Engineer: What surface does the binder cover on this CENP-V/GFA domain-containing protein?

Analyst: A set of strands, their adjoining loops and a helix near the C-terminus, where hydrophobic side chains lie among charged ones. The structures are models, and every effect on binding is computed from them rather than measured.

Engineer: The target sequence is: MSVDSASYGGDAEIVIHNGKCHCGLVQIAFEAPPDLIFDECNCSICYKLGLIGVDIPASRLIKFEGKEYLKEYTFNKKIAKHWFCDRCGASPLHVPRSNPNGYSIHLRCLDKSTLRSYKIVPFDGENWESTISREKAARDEALQRISNQQ

The starting three-helix minibinder is: QEEEELTEEEKKDMKMLKRMLSSGQYSATKVIIYLFRMEEQGTKFSKKFLEEFFSLAKALLSQ

A model of the two together, with the target as the first chain:
Amino acid sequence: MSVDSASYGGDAEIVIHNGKCHCGLVQIAFEAPPDLIFDECNCSICYKLGLIGVDIPASRLIKFEGKEYLKEYTFNKKIAKHWFCDRCGASPLHVPRSNPNGYSIHLRCLDKSTLRSYKIVPFDGENWESTISREKAARDEALQRISNQQ
Amino acid sequence: QEEEELTEEEKKDMKMLKRMLSSGQYSATKVIIYLFRMEEQGTKFSKKFLEEFFSLAKALLSQ
Repeated sequence: MSVDSASYGGDAEIVIHNGKCHCGLVQIAFEAPPDLIFDECNCSICYKLGLIGVDIPASRLIKFEGKEYLKEYTFNKKIAKHWFCDRCGASPLHVPRSNPNGYSIHLRCLDKSTLRSYKIVPFDGENWESTISREKAARDEALQRISNQQ
Repeated sequence: QEEEELTEEEKKDMKMLKRMLSSGQYSATKVIIYLFRMEEQGTKFSKKFLEEFFSLAKALLSQ
């Protein structure tokens, strides 16, 4: 959601970030600012994978080599698609439920030399619906505060 | 601007947020969600920090 419809502003600082699986068969590159906020989701699959990711629009993934080496795991409504290299097992990216028309890029497969700054923020994905509701309520309250100072 | 009232971590966070907002990468509403998540994680933002953030967000939303 947060980045699946996002476009970077015309004067935004954009760099090319690179990532790969351990054996190098799967390689990715994407355009994004050098300052990123990653989510560490606690839902069952993300926790088991040690997944820490950032969502990007599909148009920002400018290199995606080695797709033929990815095995895919889906479950439930098959919206999220989890991929791993069939040679080494590492997972550079997946298609998340939150951004099904784009990708989530995994921090632990990135070359961090292009990250000027980053934060890892927990996301309570195990309780997805209530988490999204609380976050929407917090956002709405904050926007009302901004409006009401007139 | 009395930057001496912010902790060094708060100064770093404010600088990062200002870059994100001015670049257009994140909307003010998306940054609000990240601040909420940080507070749920246990981060306590000072009154000064929050005032500076909301002043910035108001200015951007007024454009």

Taking the best design so far as each candidate's parent, what does L61I do in binder helix 3?

Analyst: Computed binding is essentially unchanged, so the parent stays. Leucine and isoleucine both rest against target I146, which seems to tolerate either shape.

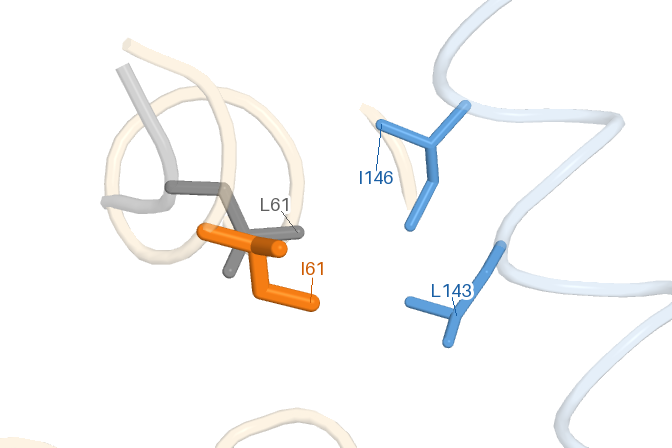
L61I near target L143 and I146, with the old side chain in gray, the new one in orange and target residues in blue. Dashes in these pictures mark polar contacts in a single prediction; only those that persist from model to model count as bonds in the text.

Engineer: And F54Y, in the same helix?

Analyst: The modelled interface improves, and Y54 is carried forward. The ring still lies against target A142, R145 and I146, and now hydrogen-bonds to R145. Adding a polar contact while preserving the packing plausibly explains the gain. Binder Q25 also picks up a hydrogen bond to the target's D35 backbone.

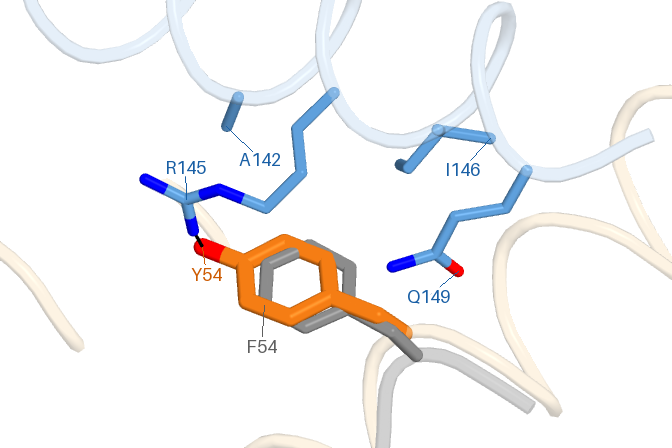
F54Y beside target A142, R145, I146 and Q149.

Engineer: What about G24P, in the loop after helix 1?

Analyst: It is disfavored by the calculation. Glycine grazes target S7, whereas proline grazes target A12, and binder Q25 loses its new hydrogen bond. Proline's restricted backbone may suit this turn poorly.

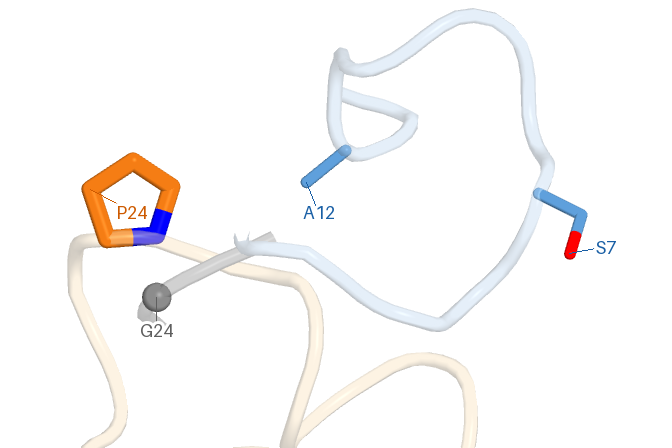
G24P with target S7 and A12.

Engineer: How do S23M in helix 1 and I32M in helix 2 fare together?

Analyst: Computed binding goes down. Binder S23 sits against target A12, which methionine only brushes. Binder position 32 trades target A142 for R139 and L143, and the Q25 hydrogen bond disappears. Either edit could be responsible.

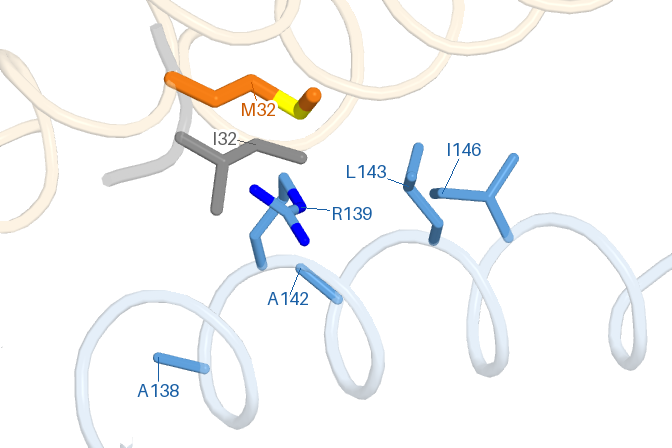
I32M among target A138, R139, A142, L143 and I146.

Engineer: And S23L alone?

Analyst: That is a predicted loss. Packing against target A12 gives way to a hydrogen bond between backbones, and binder Q25 again lets go of target D35. Together with the methionine result, this suggests that larger hydrophobic side chains fit poorly here.

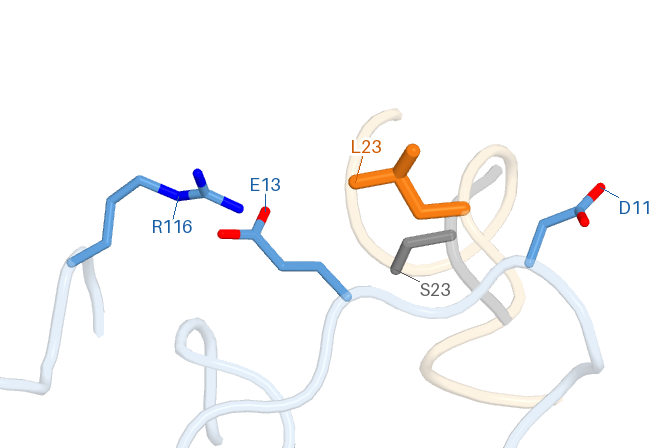
S23L near target D11, E13 and R116, with the old binder laid onto the new pose.

Engineer: What happens with E51N in helix 3?

Analyst: The calculation favors it, and N51 joins the parent. Neither side chain touches the target consistently. Elsewhere, binder K30 reaches target M1 and binder Y54 leaves target A142, but the contacts offer no clear explanation.

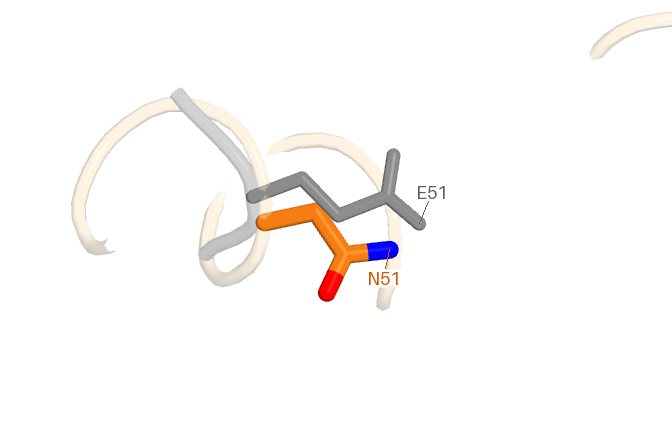
E51N, with no target residue close enough to draw.

Engineer: Suppose D13N in helix 1 is combined with Q25V in the loop.

Analyst: The modelled interface deteriorates. Neutral asparagine gives up the salt bridge to target K119. Valine keeps contact with target P33 and reaches R60, but its side chain cannot hydrogen-bond to target D35. The pose also shifts, and this candidate cannot separate the edits' effects.

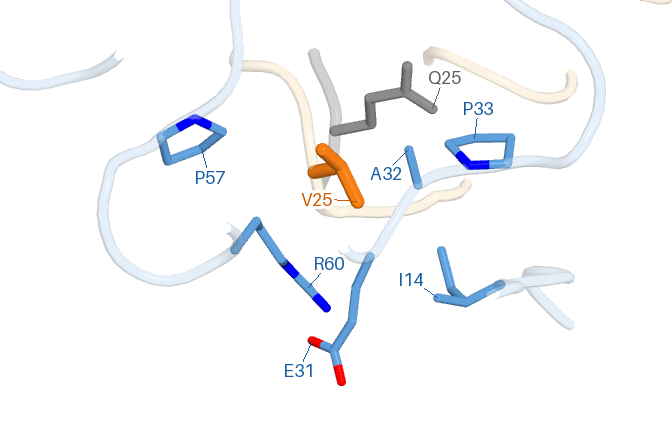
Q25V near target I14, P33, P57 and R60, with the old binder laid onto the new pose.

Engineer: What about Q25W with T29Y in helix 2?

Analyst: Computed binding falls sharply. Tryptophan spreads over target A32, P33, I56, P57 and R60, without glutamine's hydrogen bond. Tyrosine meets target R139 and L143, as threonine does in the parent, while binder K30 and Y34 leave target M1. The added bulk may disturb the fit, though either ring could be the cause.

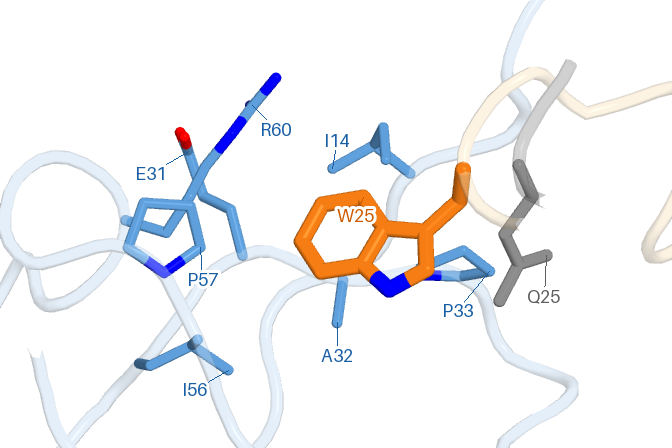
Q25W among target A32, P33, I56, P57 and R60.

Engineer: And R19F in helix 1 with Y34F in helix 2?

Analyst: The pair is predicted to diminish binding. Binder R19 forms a salt bridge with target D35, although it lies near the like-charged target R116. Phenylalanine only skims those residues. Binder position 34 keeps target I37 but loses M1. The missing salt bridge may matter, but neither edit is isolated.

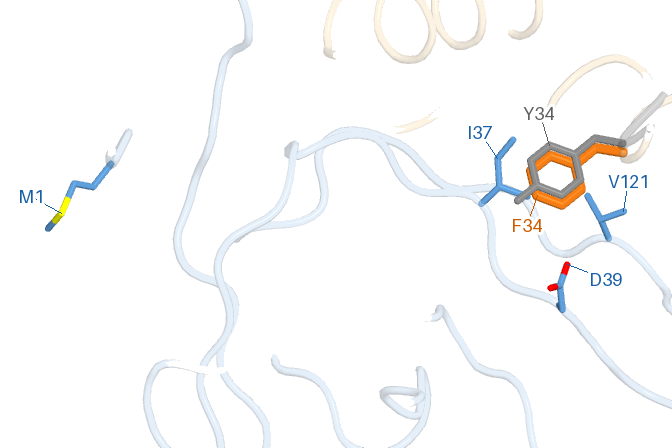
Y34F with target M1, I37, D39 and V121.

Engineer: What does Q25V do by itself?

Analyst: It is disfavored by the calculation. Valine again touches target P33 and R60, the hydrogen bond to target D35 goes, and the pose shifts. In this parent, the valine alone is enough for a predicted loss, perhaps because glutamine helps position the loop.

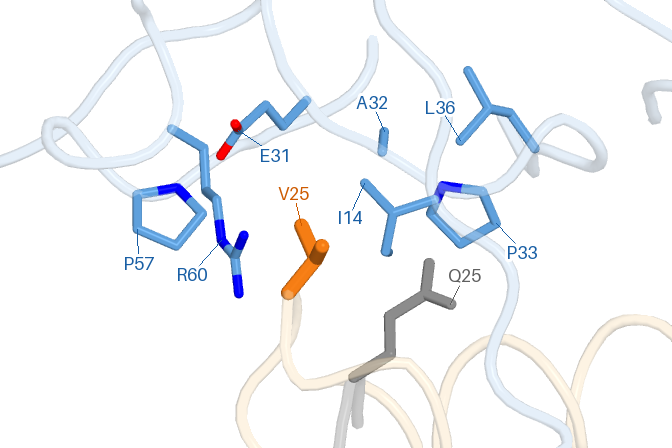
Q25V beside target P33, L36, P57 and R60.

Engineer: How about M16W in helix 1?

Analyst: Computed binding holds about level, and the parent stays. Methionine lies against target D35, S117 and Y118. Tryptophan instead contacts target I37 and K119 and hydrogen-bonds to S117. Binder E9 and D13 lose their salt bridges to K119, so the changes may cancel.

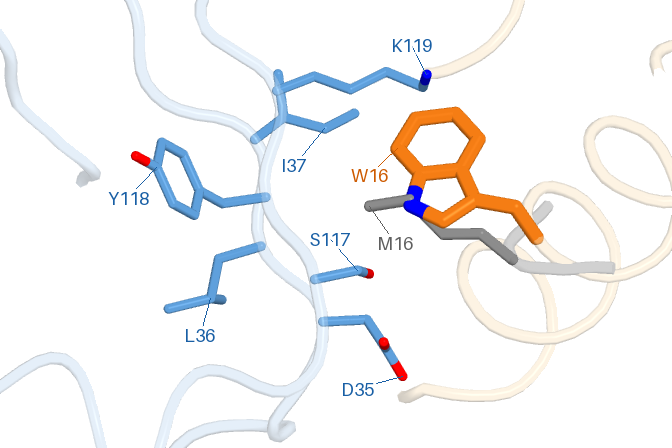
M16W among target D35, L36, I37, S117, Y118 and K119.

Engineer: What follows from I32L and R37N, both in helix 2?

Analyst: A large predicted loss, with the binder no longer placed reliably. In the parent, binder I32 touches target A142, while binder R37 forms salt bridges with target D39 and E135 and lies against V121 and F123. Short, neutral asparagine cannot replace that charge or reach. It is the likelier cause, though the leucine may contribute.

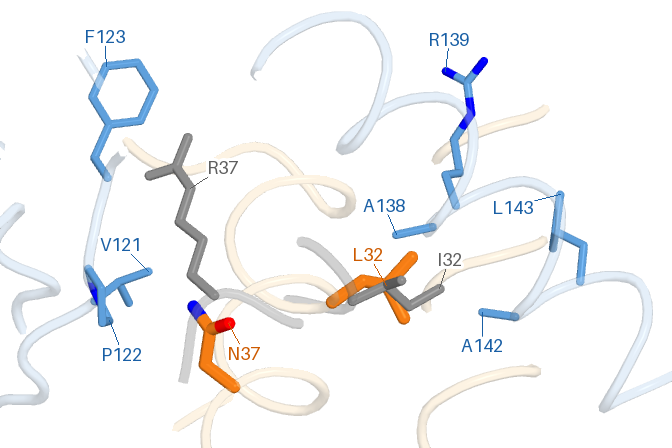
R37N and I32L with target V121, F123, R139, A142 and L143.

Engineer: And E9Y with D13I, in helix 1?

Analyst: Computed binding drops. Both acidic side chains form salt bridges with target K119 in the parent. Tyrosine offers it a hydrogen bond and isoleucine a nonpolar contact, but neither complements its charge. That may be the cost, although M16W loses the same bridges without an overall penalty.

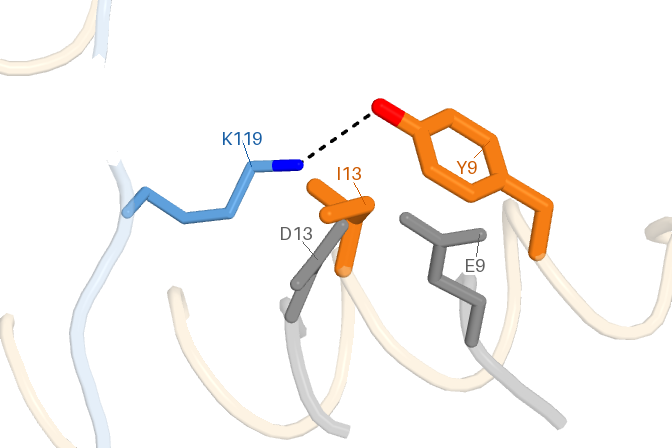
E9Y and D13I beside target K119.

Engineer: What about R19I and M20Q, further along that helix?

Analyst: Together they are predicted to boost binding, and both are carried forward. Isoleucine rests on target P33 and D35, giving up arginine's salt bridge but also its like-charge encounter with target R116. Glutamine retains methionine's contact with target I37 and hydrogen-bonds to the D35 backbone, which binder Q25 releases. Binder S23 gains a backbone hydrogen bond with target R60. Less repulsion and rearranged hydrogen bonds could both help, so the credit belongs to the pair.

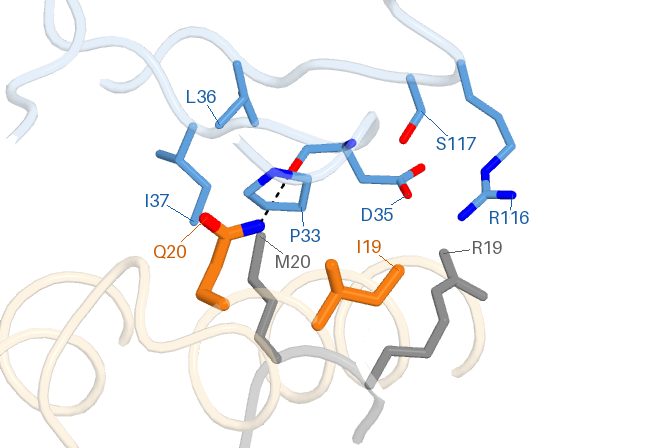
M20Q and R19I near target P33, D35, I37 and R116.

Engineer: Now K15R in helix 1 with K30Y in helix 2?

Analyst: Computed binding goes up, and both enter the parent. Binder position 15 has no steady contact before or after. Y30 lies against target M1, which K30 no longer holds at this stage. Binder I32 and I33 gain target L143 and R139 respectively, and binder Y34 hydrogen-bonds to target K119. The new ring is a plausible contributor, but its effect is not isolated.

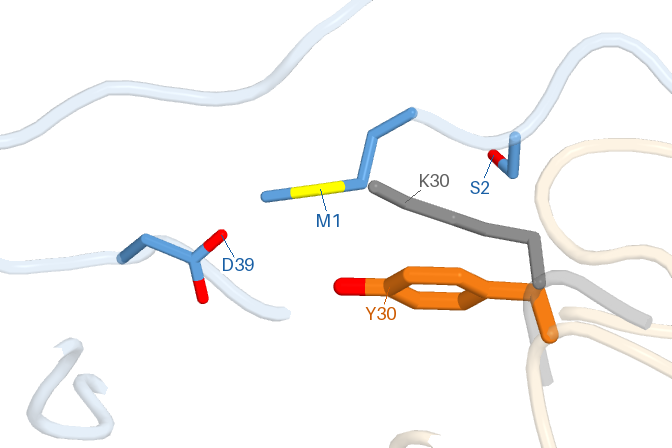
K30Y with target M1, S2 and D39.

Engineer: What does Q25V do in this parent, alongside A28P in helix 2?

Analyst: The modelled interface is about as good, so the parent is kept. Binder Q25 now touches target P33 and L36 and hydrogen-bonds to target R60 and the D55 backbone. Valine replaces this with packing against target P57 and R60, while binder position 28 remains without steady contact. A regained salt bridge from binder E9 to target K119 may compensate.

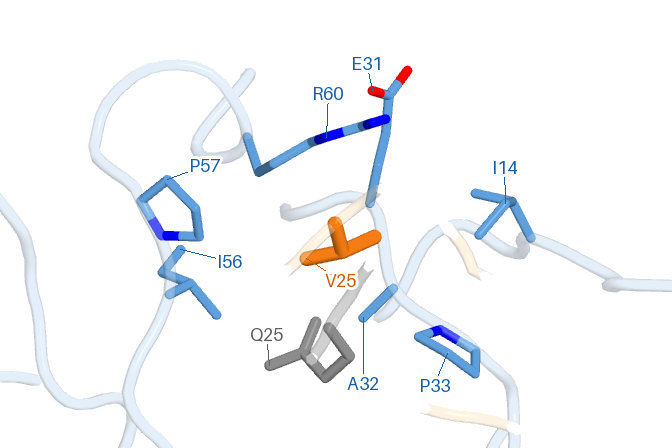
Q25V with target P33, I56, P57 and R60.

Engineer: And M16L in helix 1?

Analyst: The modelled interface deteriorates. Leucine keeps methionine's contacts with target D35 and I37 but trades L36 for K119. Binder Y34 and Q41 lose their hydrogen bonds to target K119 and the P122 backbone. Since the larger tryptophan is tolerated in an earlier parent, shape may matter more than size.

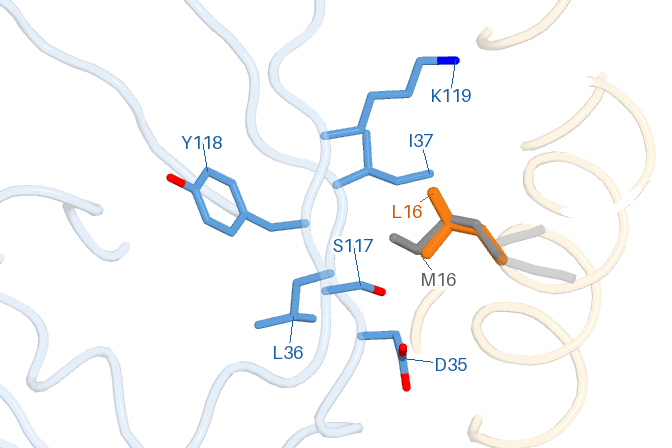
M16L among target D35, L36, I37 and K119.

Engineer: What about Q25V with T43I, in the loop after helix 2?

Analyst: Computed binding hardly moves, and the parent stays. Valine again exchanges glutamine's hydrogen bonds for packing against target P57 and R60. Isoleucine just brushes target K119, where threonine has no steady contact, and binder E9 regains its salt bridge. The cost of valine appears to depend on the parent or the accompanying edit.

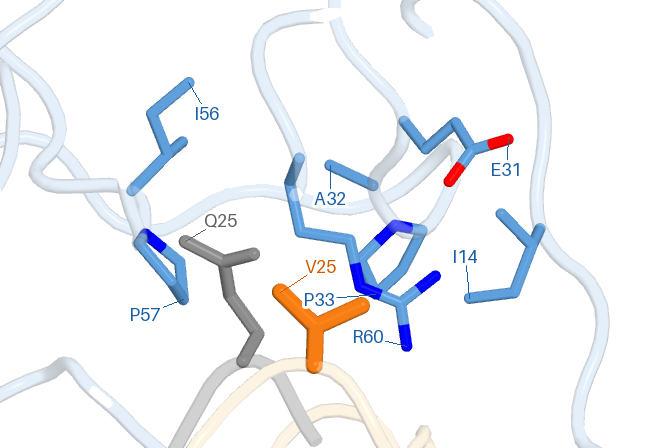
Q25V near target A32, P33, P57 and R60.

Engineer: Which design comes out best overall?

Analyst: The one carrying K15R, R19I, M20Q, K30Y, E51N and F54Y. Its interface is confidently modelled, and its predicted binding is far better than the start's.

Its sequence is: QEEEELTEEEKKDMRMLKIQLSSGQYSATYVIIYLFRMEEQGTKFSKKFLNEFYSLAKALLSQ

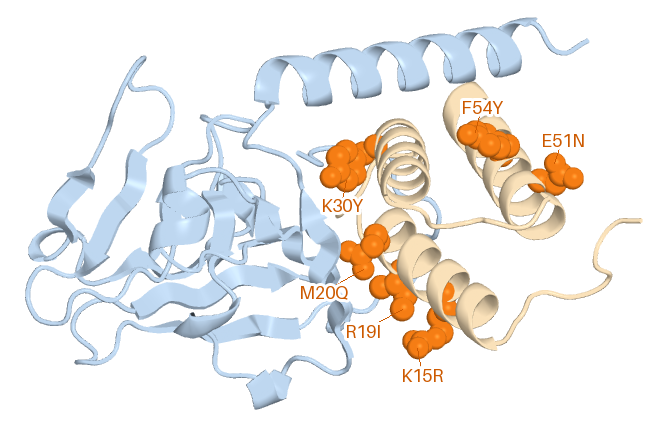
The final complex, with the target in pale blue, the binder in pale orange and side chains that differ from the start as orange spheres.

Engineer: So what does this target want from a binder?

Analyst: Along the target's helix, the predictions favor hydrophobic contact from binder I32, I33 and F36, with Y54 against target I146. They favor matched charges too: binder R37 with target E135, E40 with target R134, and D13 with target K119. Several of these contacts are simply retained, without a separate test.

Across the strands and loops, the favored design mixes packing from binder M16, I19, Y30, Y34 and M38 with glutamines at 20, 25 and 41 that hydrogen-bond to the target's backbone. Asparagine is preferred to glutamate at binder 51, for no evident reason.

The predictions argue against proline at binder 24, leucine at 16 and larger hydrophobic residues at 23, and valine at 25 is at best neutral. The steepest predicted losses, both from paired edits, come with bulky rings at binder 25 and 29, and with replacing R37 alongside I32.